Target, a bacterial protein containing an opioid growth factor receptor (OGFr) conserved domain: MTNQELDTSILHFFAGMGTDDRGRTLTGILAWDDDRLEQVHDYIQWLFPLPEPSAFNPGAPLLTAADIEAFQTHAALRSALRAAFVRLLAFYGFAFVPGAEGARVARAATFPARSRSWLAPRNHNFLRISRILRALTLLGLAEEAGAFLAALEAVHAEHAAIIGETTLGYWRAAAGQGG

Starting design, a 94-residue minibinder: MARRLSDSERERRRREILRRLARAFVEFLRAHGVSDEDIREALAAFIEAFEALEDLIDFDDDVDEDDLYAALFWGALRKVENLHKLESHLRSGQ

Co-folded model of the target and the binder:
């Protein structure tokens, strides 16, 4: 990546050359413990940015067509996004498992403990997961999004009363698989 | 730690959130040259989507309003036939 290819704040942030709107680096945020990731809400727009305008945060990044193309063409940017994804997987109690037939997501040994904090009726993480899935799909990690969706579908099959069909529909749409 | 809200405080918070989200959505569509007729149809779809989601939101806790907005935004655009090109453009980054 050259300086000319990093002409937006979102690309600088993911290249390790800049910060978010609060002076935080990607590496710094990924080093936070689970409690901090749960309590601080505004980092998610930088880790998993979207092209729609923020309704409430003027400092939130807004993906442009050039940003999306940069992620789709530059493996280093996708690797940084994957690192953010792997950190959030661990936060929810999952693990990323690379394999010969593509990416897979499995429940980690920590899933029982981690799921107690988010797998509850009306939990705000359900829509945050929708954001994660959509950003991965847009930014060249659609295989990873599909793998996460498959793991989430398995959890839904066991906990349908908690997650429900409306939430699952949003997750499927975000991963590009439609419901 | 979220504090417990009374029923009236929870309903006021629900209405305030919907109002902020709906305003942001309408302003975005207007800025993109969407006709008033299509805006009304899209807003109706947006409100319907919010009503389908509101029973799934814990208004006693912090609501991630930008995540909620993102979920409603794309769903509402997909339900309005005349806005499918705008939705496709925004999703593909074109």
């Amino acid at each position: 990546m050259t300086n000319q290819e990093l002409d937006t704040s979102i690309l600088h942030f993911f290249a390790g050359m800049g910060t978010d709107d609060r002076g935080r680096t990607l590496t710094g945020i990924l080093a936070w413990d689970d409690d901090r990731l749960e309590q601080v809400h505004d980092y998610i727009q930088w880790l998993f940015p979207l092209p729609e305008p923020s309704a409430f945060n003027p400092g939130a990044p807004l993906l442009t067509a050039a940003d999306i193309e940069a992620f789709q063409t530059h493996a280093a940017l996708r690797s940084a996004l994957r690192a953010a994804f792997v950190r959030l997987l661990a936060f929810y109690g999952f693990a990323f498992v690379p394999g010969a037939e593509g990416a897979r997501v499995a429940r980690a040994a920590t899933f029982p403990a981690r799921s107690r904090s988010w797998l509850a009726p009306r939990n705000h993480n359900f829509l945050r997961i929708s954001r994660i899935l959509r950003a991965l799909t847009l930014l060249g990690l659609a295989e990873e999004a599909g793998a996460f969706l498959a793991a989430l579908e398995a959890v839904h099959a066991e906990h349908a009363a908690i997650i429900g069909e409306t939430t699952l529909g949003y997750w499927r749409a975000a991963a590009g698989q439609g419901g | 730690m979220a504090r417990r809200l009374s029923d009236s405080e929870r309903e006021r918070r629900r209405r305030e959130i919907l109002r902020r989200l709906a305003r942001a959505f309408v302003e975005f569509l207007r800025a993109h040259g969407v006709s008033d007729e299509d805006i009304r149809e899209a807003l109706a779809a947006f409100i319907e989507a919010f009503e389908a989601l509101e029973d799934l939101i814990d208004f006693d806790d912090d609501v991630d309003e930008d995540d909620l907005y993102a979920a409603l935004f794309w769903g509402a655009l997909r339900k309005v036939e005349n806005l499918h090109k705008l939705e496709s453009h925004l999703r593909s980054g074109q």

The target site combines a loop from Leu50 to Asn57 with helical residues including Leu127, Arg128, Arg131, Arg134, Thr166 and Tyr170. The binder's first helix meets the loop, its second lies against Thr166 and Tyr170, and its third spans both regions. All structures and binding changes are computed, reflecting how a model rates each variant's predicted interface, and none is measured.

Trial 1 makes D67T in the binder's third helix, where Asp67 rests against target Leu127 and forms salt bridges with Arg128 and Arg131. Predicted binding is reduced. The variant cannot be placed reliably, but the likely cause is the loss of a negative charge beside these arginines.

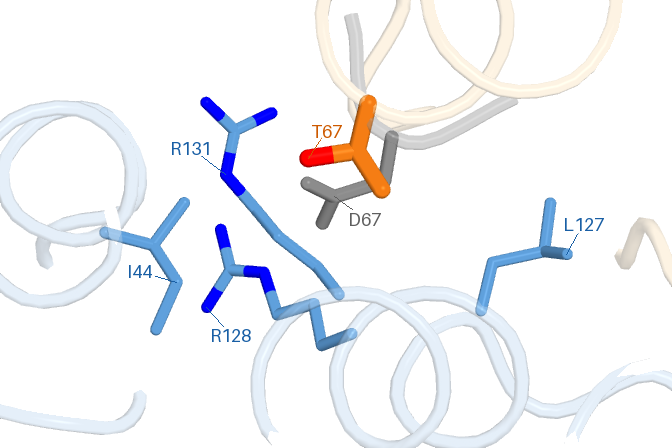
D67T near target Leu127, Arg128 and Arg131, with the old side chain gray, the new one orange and target residues blue. Only one of the repeated predictions is pictured each time, with dashes for its possible hydrogen bonds; some don't hold up in repeat predictions, and the text doesn't count them.

Trial 2, A71L, enlarges an alanine that touches target Tyr170. Predicted binding is essentially unchanged. Leucine keeps that contact and binder Trp74 reaches target Ala173, but other interactions lapse, including the Asp67 salt bridge to Arg128. The extra bulk seems to be accommodated without net gain.

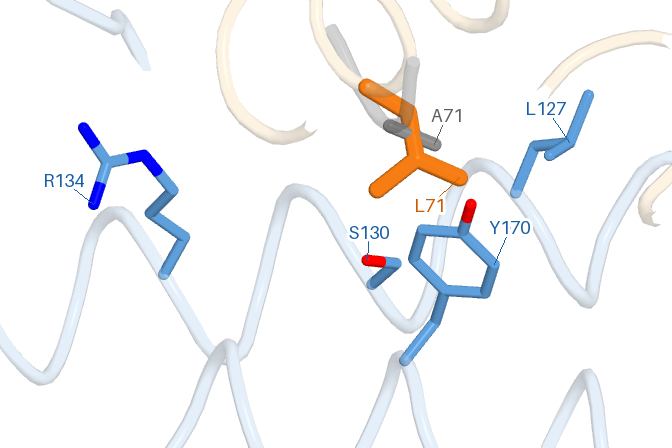
A71L with target Leu127, Arg134 and Tyr170.

Trial 3 combines L21Y/I57D. Leu21, in the first helix, contacts target Phe56, while Ile57, in a binder loop, only grazes Arg122. The pair is expected to hurt greatly, and no dependable pose emerges. Crowding at Phe56 or a charge in place of a hydrophobic side chain could each be responsible.

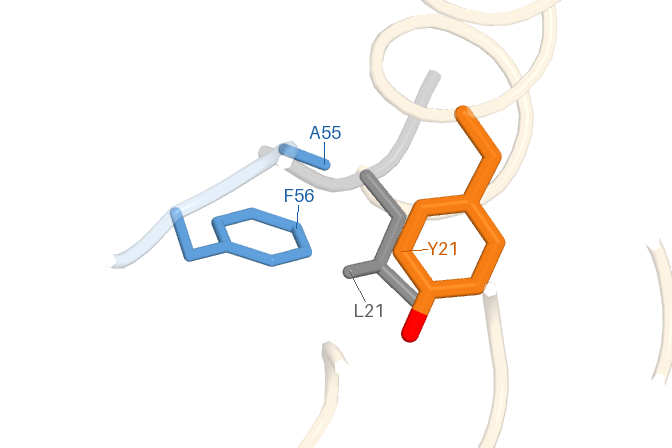
L21Y beside target Ala55 and Phe56.

In trial 4, W74Y replaces a third-helix tryptophan that lies against target Pro51, Glu52 and Arg134 and hydrogen-bonds to Glu52. The substitution leaves predicted binding about the same. Tyrosine gives up Pro51 and the hydrogen bond but still covers Glu52 and Arg134, suggesting that a smaller aromatic ring suffices.

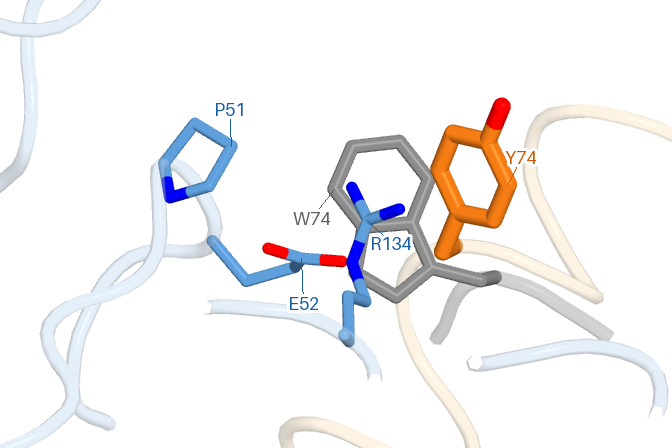
W74Y with target Pro51, Glu52 and Arg134.

Trial 5 tests F73L at the neighboring position, which leans on target Glu52. Predicted binding barely moves. Leucine retains the contact, although Trp74 slips off Pro51, so an aromatic ring appears dispensable here.

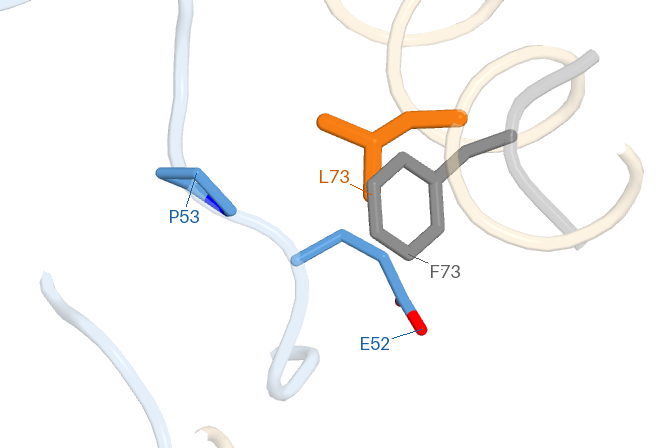
F73L next to target Glu52 and Pro53.

Trial 6 introduces A70M, at a third-helix alanine in marginal contact with target Leu50, Glu52 and Arg131. Predicted binding falls sharply, and the model finds no trustworthy placement. The alanine probably faces a space too tight for methionine, so sparse contact need not mean spare room.

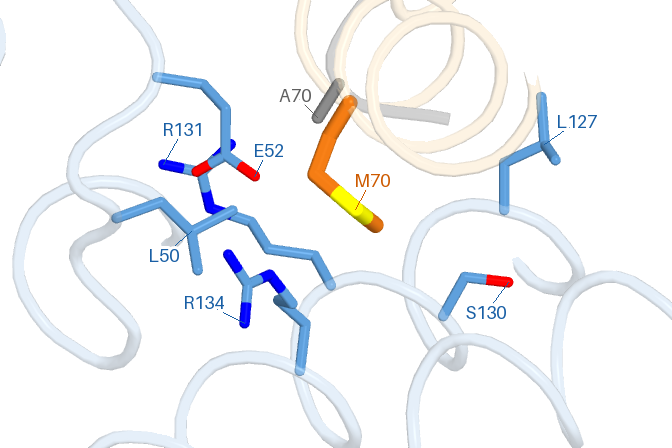
A70M among target Leu50, Glu52, Leu127, Arg131 and Arg134.

Trial 7, F73Y, adds a hydroxyl to the ring beside target Glu52. This is expected neither to help nor to hurt appreciably. Tyrosine also reaches Pro53, and Trp74 picks up Tyr170, Ala173 and Ala174, while binder Asp64 loses its hydrogen bonds to His41 and His124. As with leucine, the position seems tolerant.

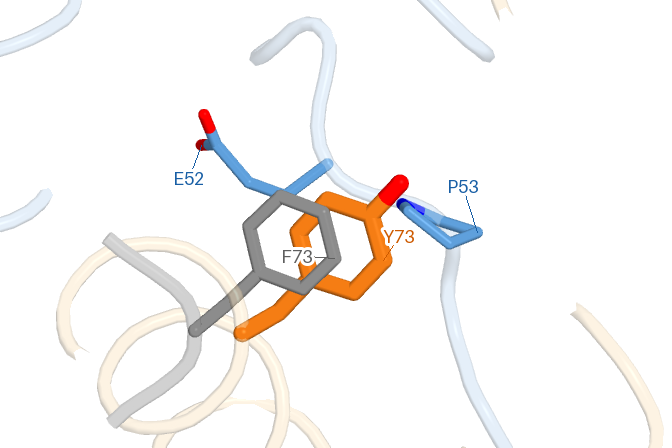
F73Y next to target Glu52 and Pro53.

Trial 8 makes D67Y, replacing the aspartate paired with target Arg128 and Arg131. A large reduction in binding is predicted, with no reliable pose. Like threonine, tyrosine lacks the charge, and its bulk may add a clash.

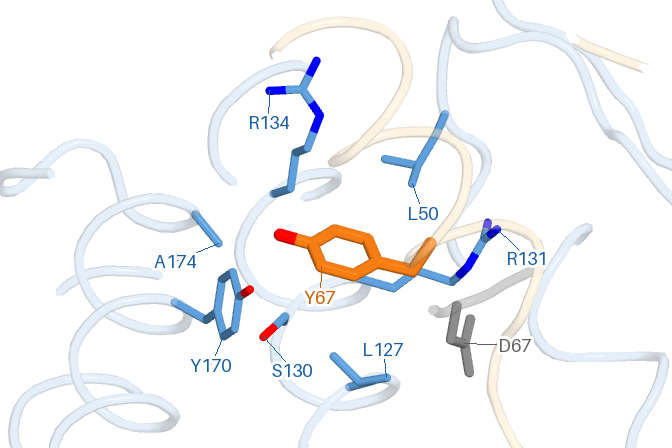
D67Y with target Leu127, Arg131, Arg134 and Tyr170.

Trial 9, Y69D, alters a third-helix tyrosine lying across target Pro53 and Ala55. The substitution is expected to hurt. The pose is uncertain, but a short, charged side chain is plausibly a poor cover for this nonpolar patch.

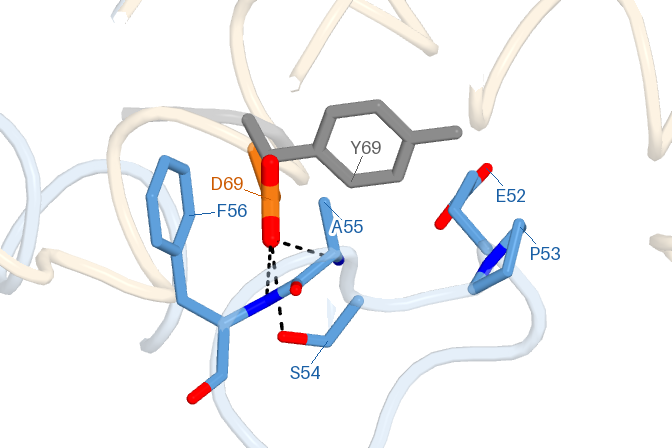
Y69D along the target loop from Glu52 to Phe56.

Trial 10 makes L56I in the second helix, where Leu56 touches target Thr166. Predicted binding is improved, and this variant replaces the starting sequence as the best design so far. Isoleucine contacts Thr167 as well as Thr166. Since the size is the same, its branching nearer the backbone probably fits this surface better.

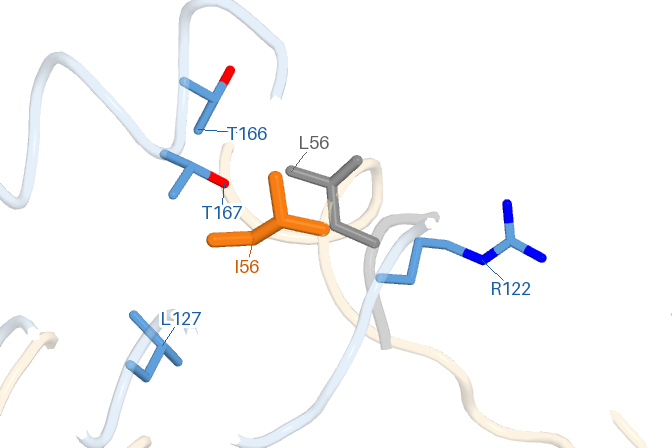
L56I with target Arg122, Leu127, Thr166 and Thr167.

Trial 11 adds E65P/L90M. Glu65, at the start of the third helix, touches target Phe56, whereas Leu90, in the fourth, has no consistent partner. Predicted binding improves again, and both substitutions are carried forward. Proline stays against Phe56, and Met90 makes no stable contact in this variant. Binder Asp66 gains packing with Ser54 and Phe56 and Ile57 with Leu127, while Asp64 leaves His41 and His124. Proline may steady the helix start and offer Phe56 a less polar neighbor, but neither substitution can be credited alone.

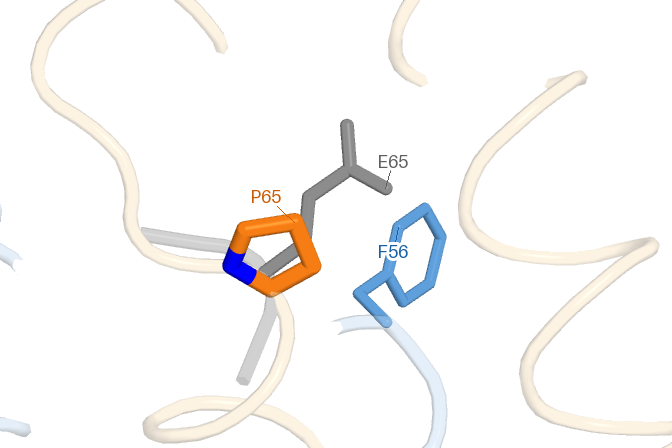
E65P beside target Phe56.

Trial 12 pairs D55Q/D67N. Asp55, in the second helix, brushes target Arg122, and Asp67 bridges to Arg128 and Arg131. Relative to the best design so far, predicted binding is reduced. Gln55 remains peripheral. Asn67 touches Leu127 and hydrogen-bonds to Arg131 but forms no salt bridge, and Asp64 also loses its ionic link to Arg128. Although D55Q may contribute, the result fits a need for charge at position 67, since asparagine nearly matches aspartate in shape.

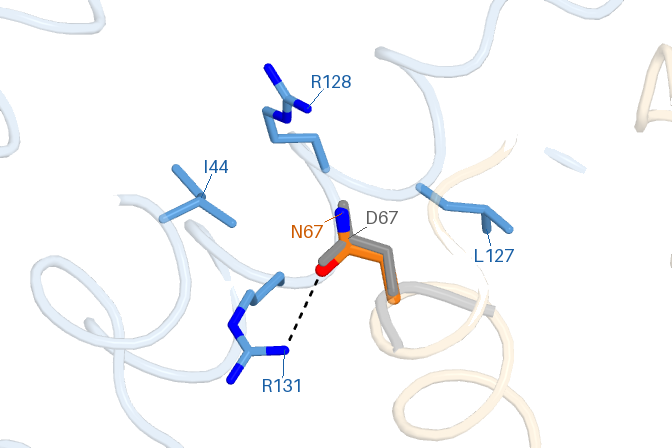
D67N with target Ile44, Leu127, Arg128 and Arg131.

Trial 13 applies R20L/I56V to first-helix Arg20, which lies against target Phe56, and to Ile56, which contacts Thr166. Together they are expected to hurt substantially. Both new residues keep those partners, and several contacts appear nearby while Asp67 packs less against Arg128. These shifts do not explain so large a drop, and either substitution could be the cause.

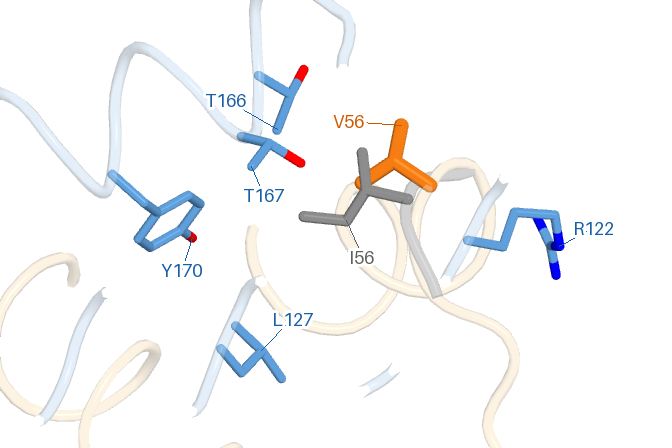
I56V with target Thr166, Thr167 and Tyr170.

Trial 14, R91E, reverses the charge of a fourth-helix residue with no lasting target contact. The substitution is expected to help, and it joins the best design so far. Glu91 forms a salt bridge with target Arg134 and rests against Leu138. Replacing a like charge with a complementary one probably explains the gain, even though binder Asp62 now sits near the similarly charged target Glu38.

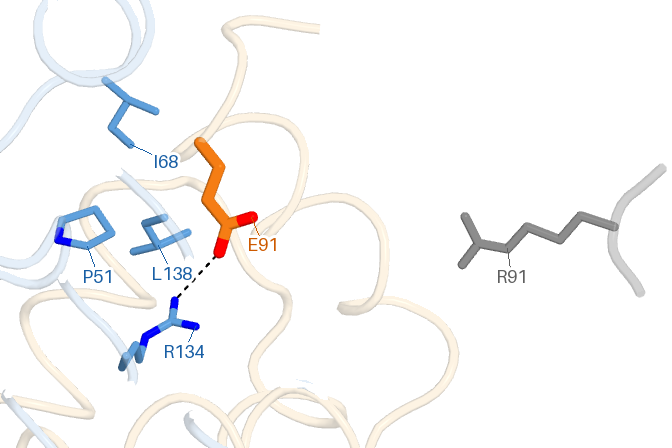
R91E with target Pro51, Arg134 and Leu138, the old binder overlaid on the new pose.

Trial 15 combines R20A/A49R. Arg20 contacts target Phe56, and Ala49, in the second helix, lightly touches Tyr170. Predicted binding is greatly reduced. Ala20 still reaches Phe56 and Arg49 hydrogen-bonds to Tyr170, so the contacts offer little explanation. Arg20 is also removed in trial 13, which suggests it matters, but it is never changed alone.

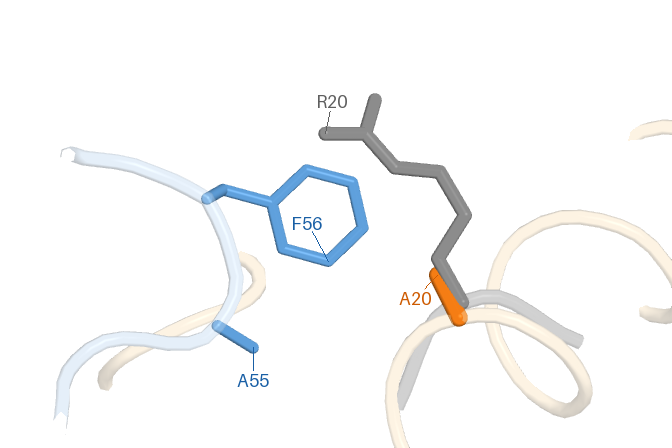
R20A beside target Ala55 and Phe56.

The best design overall carries L56I/E65P/L90M/R91E. Its modelled interface is confident, and its predicted binding is greatly improved over the start.

Final design: MARRLSDSERERRRREILRRLARAFVEFLRAHGVSDEDIREALAAFIEAFEALEDIIDFDDDVDPDDLYAALFWGALRKVENLHKLESHMESGQ

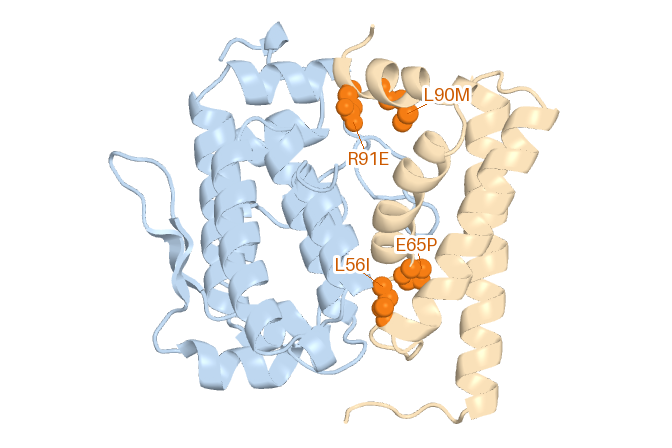
The final complex, with the target pale blue, the binder pale orange and side chains that differ from the start as orange spheres.

The predictions favor a binder that meets the target's arginines with acidic side chains: Asp67 against Arg128 and Arg131, and Glu91 against Arg134. Binder Asp64 also pairs with Arg128, and Asp66 hydrogen-bonds to the loop from Ser54 to Asn57, although neither is varied. Around these, the predictions favor closely fitted, largely nonpolar packing, with Ile56 at Thr166, Tyr69 on the loop at Ala55 and a small residue at position 70. Pro65 against Phe56 and Met90, which touches Pro51 in the final model, are supported only as a pair.

Position 71 tolerates leucine, 73 leucine or tyrosine, and 74 tyrosine, all without predicted gain. The changes to avoid are neutralizing position 67, placing a long side chain at 70 and putting an acid at 69. Arg20, Leu21 and Ile57 are best retained too, though the evidence for them comes only from paired substitutions.